# Side-chain changes in a minibinder against pyridoxamine 5'-phosphate oxidase

The target is pyridoxamine 5'-phosphate oxidase from Paenibacillus.

Target sequence: MTEPVTALSDEMVLQLQSQPFVLLHNVDADSGYPTSSVISWVFAPDAKRIRFAVDGRSRLVRNMASRPDICLTVFSPCTAQAVYGKVRVLSDDLDGVPFRLVCYEAEIDTVRNAMFHGSRLAAVPEFEKTYDKRAADKLDGQVFEAIRKA

Starting binder: PSLKEQIKERLPDVDIDAIVEELLAGEETDESAPVVYLKFEEKIGPDIPIEVGKLIMDYYYEVKDQ

Computed backbone of the complex, before any changes:
Amino acid sequence: MTEPVTALSDEMVLQLQSQPFVLLHNVDADSGYPTSSVISWVFAPDAKRIRFAVDGRSRLVRNMASRPDICLTVFSPCTAQAVYGKVRVLSDDLDGVPFRLVCYEAEIDTVRNAMFHGSRLAAVPEFEKTYDKRAADKLDGQVFEAIRKA
Amino acid sequence: PSLKEQIKERLPDVDIDAIVEELLAGEETDESAPVVYLKFEEKIGPDIPIEVGKLIMDYYYEVKDQ
């Protein structure tokens, strides 16, 4: 019997340091439904922690205040992985960015393979921001610097 | 001082209410903060100090939520 996986692989850490996108799942504070949200301001400082920032006006803030348990779905070559953890607030108003972001740190509990037996991910999903690329890169730079320093 | 007064002190040549009114008049959907901020940058200029940008965005949402 293998032990549960409780940390990110080296490959996942590198991926989560390269301006990734992930799905964030939490429990809606009002309805109790599981949620699914694409987030991209995500940075893993090491194999045991993932930081991310969300808009301070987002329903996600209320959800995580109500229940800190989350799951992050990470898409990688050939696979999808579910990262389970609990969040704490690192900053309720992240410094160094021109709008209010709440920055969380998730302490990883377990990492599970999300693929069913006999399958592999044929292509990693891609996303793009639909506003000006130069402006988007500037804002991303400010946000990721702020997250690394949090 | 109010957010509007703080913005006026830092950006005396900008009619912040005119810009906010224009953005809210054309915005029936829930645009994200980065998109809204970039619209302010388009109208004011690209070198808004970070703390002033935060005042502008706080003011935008103060007006929007009324």

All structures and outcomes here are computed predictions, and no binding was measured.

## Leucine 38 to histidine, lysine 54 to arginine

This mutant is predicted to bind more tightly than the starting binder and becomes the baseline. His38, in the binder's third helix, stays against target Tyr131 and Ala135 but trades Leu139 for Asp132, a plausible neighbour for a polar ring. Arg54, in the fourth helix, keeps the salt bridge to target Asp93, loses a hydrogen bond to the Leu94 backbone and reaches Arg100. Either change could account for the gain.

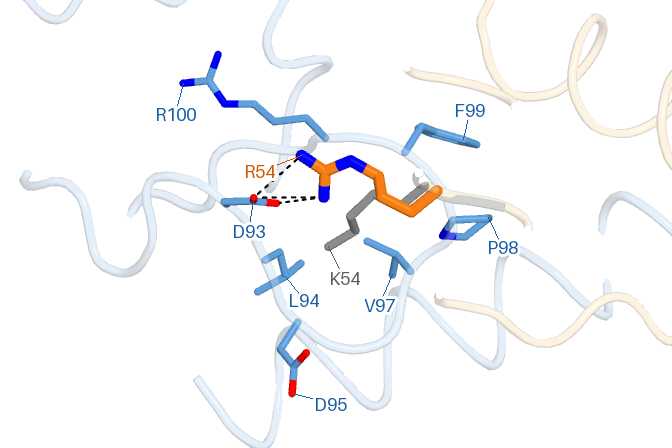
Lysine 54 to arginine near target Asp93, Leu94 and Arg100, with the old side chain gray, the new one orange and target residues blue. The close-ups each come from a single predicted structure, whose polar contacts are dashed; only those that persist from model to model count as bonds in the text.

## Alanine 33 to valine, tyrosine 37 to tryptophan, isoleucine 50 to serine

Computed binding goes down sharply, so the baseline stays. Val33 adds contact with target Asp55, while Trp37 and Ser50 keep their predecessors' partners. Serine offers little nonpolar surface to the target loop at Gly96 and Val97, which may contribute.

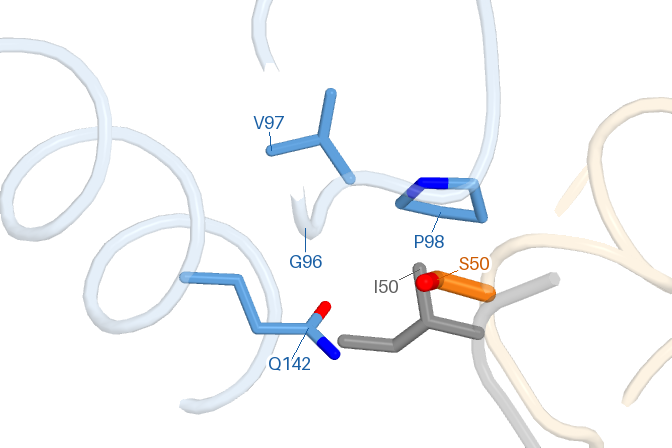
Isoleucine 50 to serine beside target Gly96, Val97 and Pro98.

## Histidine 38 to leucine, isoleucine 50 to valine, arginine 54 to glutamine

These changes are expected to hurt and are dropped. Neutral Gln54 hydrogen-bonds to the target's Val97 backbone but gives up the Asp93 salt bridge and contact with Phe99 and Arg100, a likely cost. Leu38 swaps target Asp132 back for Leu139, and Val50 preserves isoleucine's contacts.

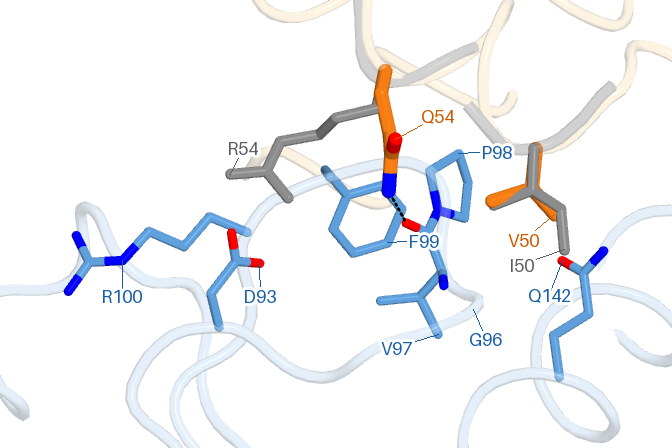
Arginine 54 to glutamine and isoleucine 50 to valine along target Asp93 and Gly96 to Arg100.

## Alanine 33 to leucine, aspartate 65 to tyrosine

The pair comes out behind in the prediction and is not kept. Near the binder's C-terminus, Asp65 forms a salt bridge with target Arg57, whereas Tyr65 finds no lasting partner. Leu33 reaches target Asp55, but neighbouring Pro34 loses target Phe99 and Leu139, suggesting crowding.

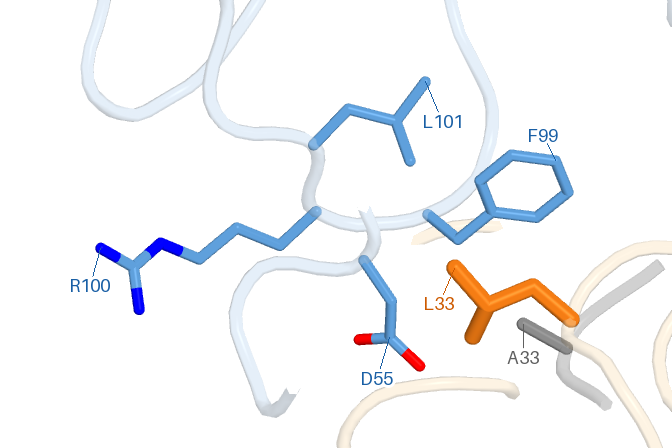
Alanine 33 to leucine near target Asp55 and Phe99.

## Alanine 33 to proline, isoleucine 50 to lysine, arginine 54 to tryptophan

The mutant is predicted to bind far worse and is discarded. It cannot be placed reliably on the target, so its contacts are unknown. Tryptophan cannot replace arginine's salt bridge to target Asp93, and lysine brings charge to a nonpolar contact, but these explanations are tentative.

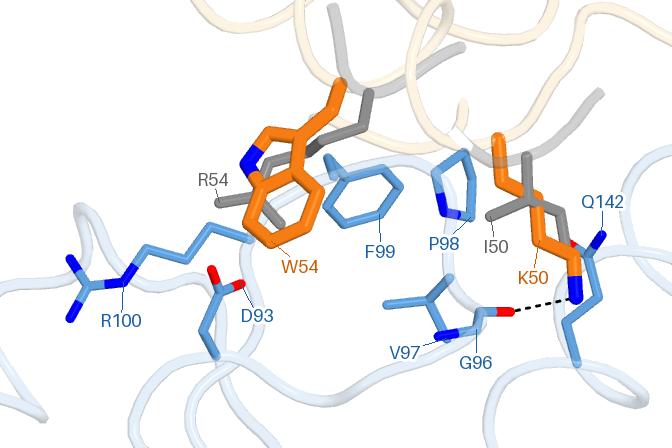
Arginine 54 to tryptophan and isoleucine 50 to lysine, with target Asp93, Val97 and Phe99.

## Valine 35 to asparagine, isoleucine 50 to methionine, glycine 53 to lysine

Computed binding falls steeply, leaving the baseline in place. Met50 and Lys53 both settle against target Pro98, but Lys53 approaches target Lys138 and may be repelled. Asn35 only grazes target Tyr131, which valine rests on. Backbone hydrogen bonds from Pro46 to target Lys138 and from Arg54 to target Pro98 also disappear.

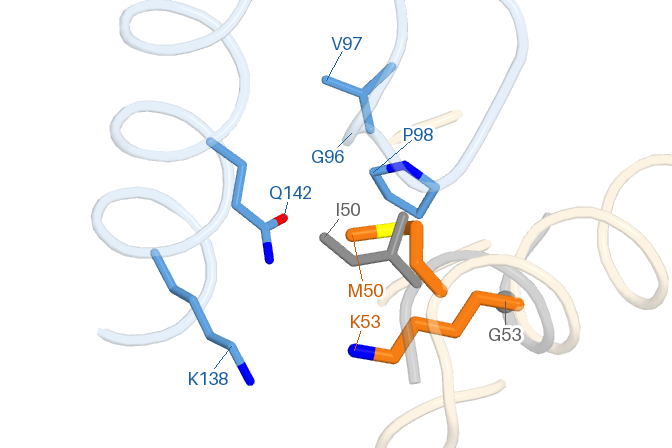
Isoleucine 50 to methionine and glycine 53 to lysine near target Pro98 and Lys138.

## Valine 35 to isoleucine, arginine 54 to proline

This combination is predicted to bind much more weakly and is set aside. Ile35 retains target Tyr131. Pro54 still touches target Pro98 and Phe99 but loses the Asp93 salt bridge and the backbone hydrogen bond to Pro98. Lacking an amide hydrogen, proline probably also strains the fourth helix.

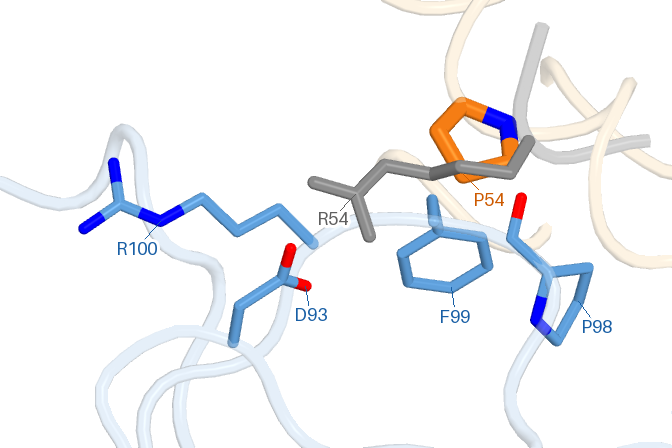
Arginine 54 to proline near target Asp93, Pro98 and Phe99.

## Histidine 38 to tryptophan, isoleucine 50 to tryptophan, glycine 53 to tryptophan

The tryptophans are expected to hurt, and none is retained. Trp38 has the same partners as histidine, and Trp53 makes fuller contact with target Pro98 than glycine does. Trp50 loses target Val97, so its large ring may fit this loop poorly.

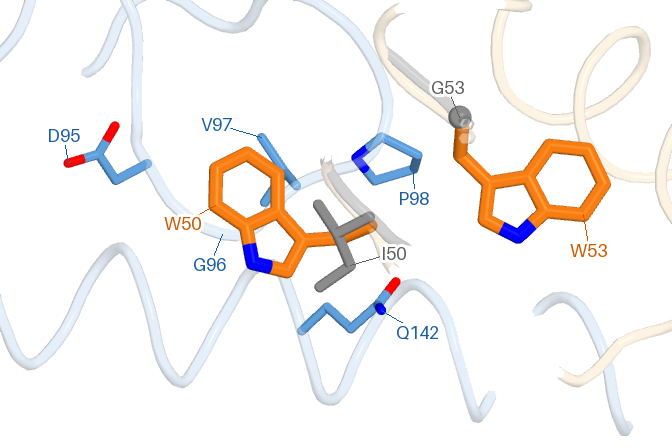
Isoleucine 50 to tryptophan and glycine 53 to tryptophan beside target Gly96, Val97 and Pro98.

## Alanine 33 to serine, proline 34 to alanine, isoleucine 50 to valine

Computed binding goes up, and this mutant becomes the baseline. Ser33 stays against target Phe99 and hydrogen-bonds to Asp55 through both backbone and side chain. A small hydroxyl group suits a carboxylate, and this may outweigh Ala34's loss of target Trp41 and Leu139. Val50 keeps target Gly96 and Val97, while Arg54 loses its backbone bond to target Pro98.

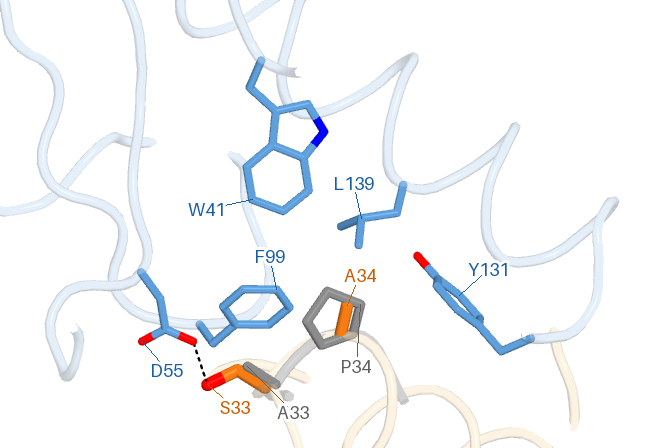
Proline 34 to alanine and alanine 33 to serine near target Trp41, Asp55 and Phe99.

## Alanine 34 to glutamine, aspartate 47 to lysine, methionine 57 to proline

The mutant comes out far behind in the prediction and is dropped. No dependable bound arrangement emerges. Proline may disrupt the helix where Met57 meets target Phe99, and Lys47 puts positive charge in a binder loop near target Lys138. Gln34 also adds polar bulk where alanine faces the target's aromatic rings.

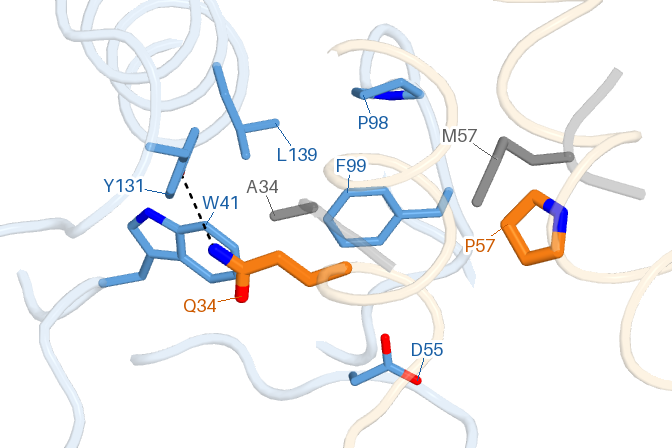
Alanine 34 to glutamine and methionine 57 to proline, with target Phe99 and Tyr131.

## Leucine 23 to valine, valine 35 to glycine, glutamate 41 to leucine

This mutant is predicted to bind better and is carried forward as the baseline. Position 23 makes no steady target contact before or after. Gly35 and Ala34 largely release target Tyr131, and Leu41 gives up glutamate's salt bridge to target Lys138, only brushing Ala135.

Ile48 replaces Pro46 in forming a backbone hydrogen bond to target Lys138. His38 exchanges target Asp132 for Ala136, and Val50 gains target Pro98. The binder may be seating differently, though the contacts do not clearly explain the gain.

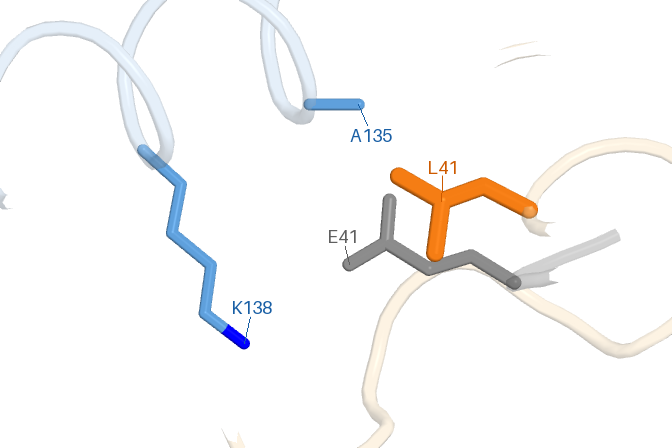
Glutamate 41 to leucine beside target Ala135 and Lys138.

## Alanine 34 to leucine, methionine 57 to leucine

The leucines are predicted to weaken binding, so the baseline stands. Leu34 regains target Tyr131 and Leu57 still meets target Phe99, but Ile48 loses its backbone bond to target Lys138. The altered shapes may shift the binder slightly.

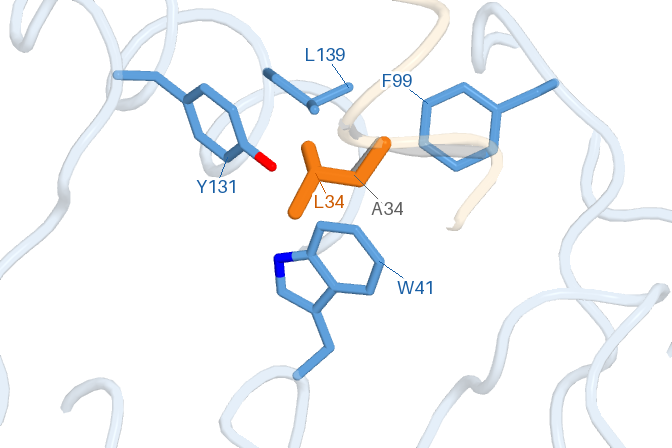
Alanine 34 to leucine among target Trp41, Phe99, Tyr131 and Leu139.

## Tyrosine 37 to leucine, arginine 54 to glutamine, aspartate 65 to serine

Computed binding drops markedly, and the changes are discarded. Leu37 keeps tyrosine's partners, target Pro98, Phe99 and Leu139. Gln54 again trades the salt bridge to target Asp93 for a hydrogen bond to the Val97 backbone, and Ser65 loses the salt bridge to target Arg57. Removing these charge pairs is the likeliest cause.

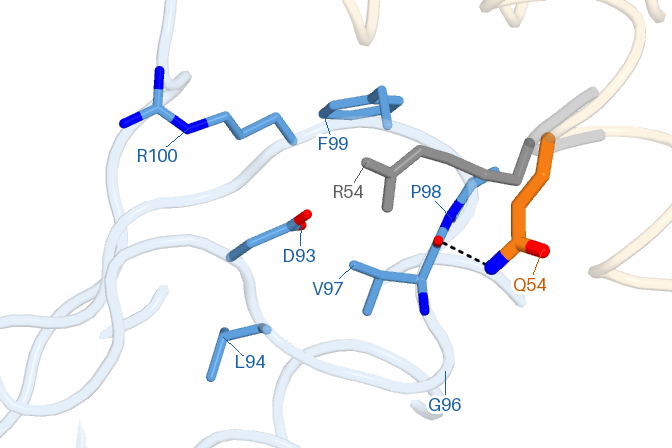
Arginine 54 to glutamine near target Asp93, Val97 and Phe99.

## Tyrosine 37 to phenylalanine, aspartate 47 to alanine, methionine 57 to leucine

The mutant is predicted to bind worse and is not adopted. Phe37, lacking the hydroxyl, no longer reaches target Leu139, while Leu57 keeps target Phe99. Ala47 loses aspartate's marginal contact with target Lys138, and Ile48 loses its bond there. A looser hold on that target helix may outweigh Arg54's restored backbone bond to target Pro98.

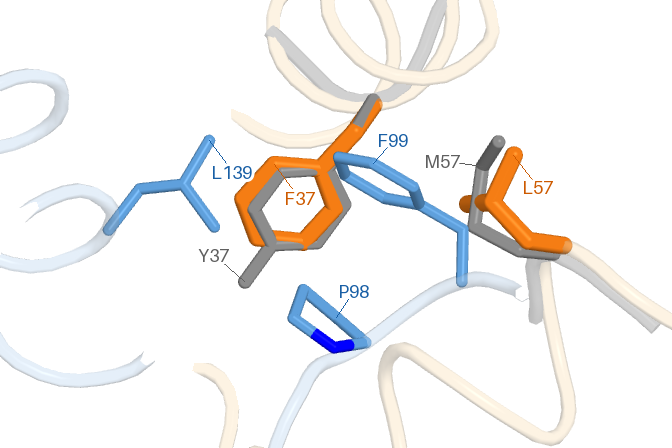
Tyrosine 37 to phenylalanine and methionine 57 to leucine beside target Pro98, Phe99 and Leu139.

## Methionine 57 to valine, tyrosine 61 to glutamate

This pair is expected to hurt substantially and is left behind. Tyr61 lies against target Arg57. Glu61 forms a salt bridge there, but Asp65 loses its own, so the charge pair merely moves. Val57 still touches target Phe99, although a short, beta-branched side chain may suit this helical position less well than methionine.

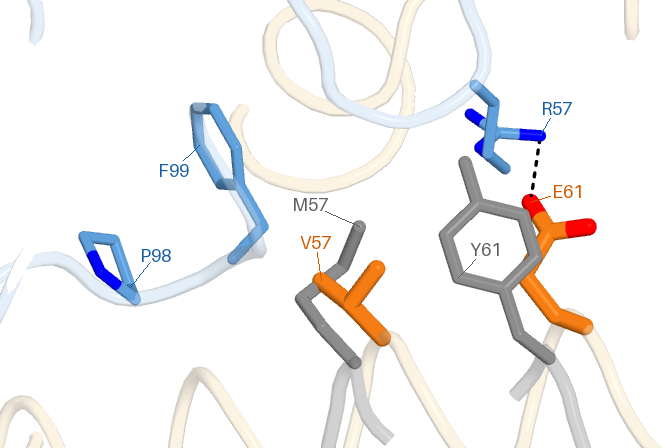
Methionine 57 to valine and tyrosine 61 to glutamate near target Arg57 and Phe99.

## Isoleucine 48 to leucine, methionine 57 to phenylalanine

Predicted binding is much weaker, and the baseline is unchanged. Leu48 loses the backbone bond to target Lys138. Phe57 meets target Phe99, but Ala34 loses that ring, and Val50 moves from target Pro98 and Gln142 toward Gly96. The rigid phenylalanine may displace its neighbours, a cost that Arg54's new bonds to the target backbone apparently do not offset.

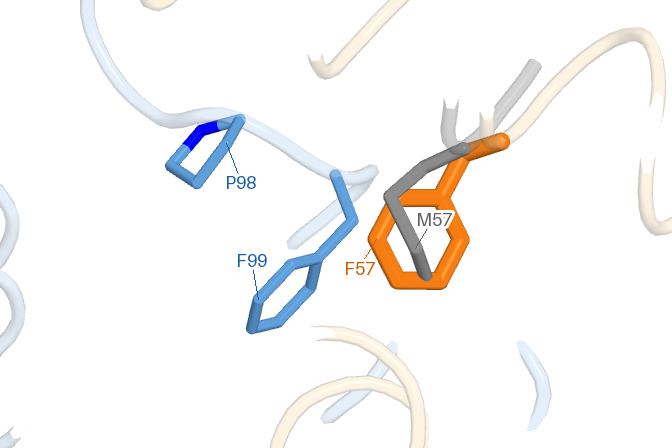
Methionine 57 to phenylalanine beside target Pro98 and Phe99.

## Valine 50 to tryptophan, glycine 53 to leucine, arginine 54 to tyrosine

The mutant comes out behind in the prediction and is not kept. Tyr54 replaces the salt bridge to target Asp93 with a hydrogen bond, probably a weaker link. Trp50 gains target Gly96 but loses Gln142, and Leu53, like glycine, only skims target Pro98. Ile48 also loses its bond to target Lys138.

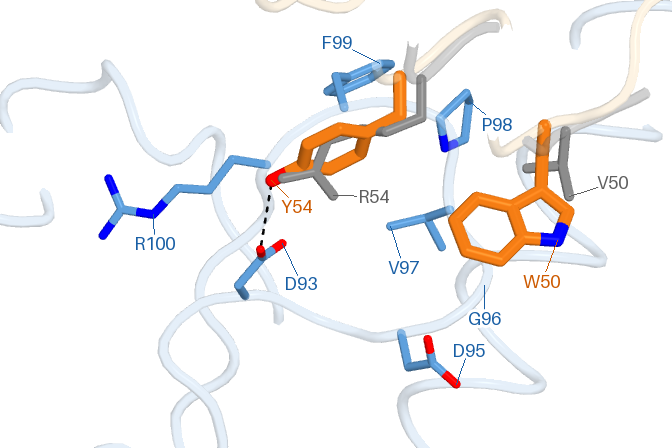
Arginine 54 to tyrosine and valine 50 to tryptophan along target Asp93 and Gly96 to Phe99.

## The resulting design and the target's preferences

The best design is the baseline that introduces Val23, Gly35 and Leu41, retaining Ser33, Ala34, His38, Val50 and Arg54. It is predicted to bind far more tightly than the starting binder, with a confidently modelled interface.

Final binder: PSLKEQIKERLPDVDIDAIVEEVLAGEETDESSAGVYHKFLEKIGPDIPVEVGRLIMDYYYEVKDQ

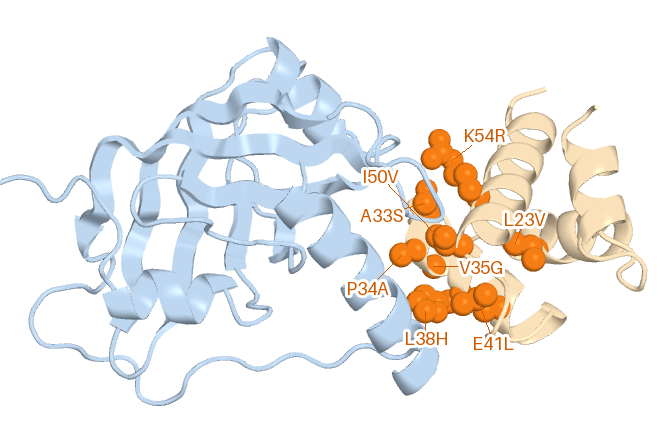
The whole final complex, with the target pale blue, the binder pale orange and side chains that differ from the start as orange spheres.

Every mutant combines changes, so preferences at single positions are inferences. The predictions favor a close fit around target Pro98 and Phe99: small residues at binder positions 33 and 34, tyrosine at 37, a compact aliphatic group at 50 and flexible methionine at 57. Serine at 33 also supplies hydrogen bonds to target Asp55.

Around this patch, they favor a long positive side chain at 54 for target Asp93, and Tyr61 with an acidic residue at 65 for target Arg57. Binder His38 rests on target Tyr131, Ala135 and Ala136, and the Ile48 backbone holds target Lys138. The salt bridge from binder position 41 appears dispensable.

The predictions disfavor removing the charge at binder position 54 or 65, adding bulk at 33, 34, 50 or 53, placing proline within the fourth helix, and bringing positive charge near target Lys138.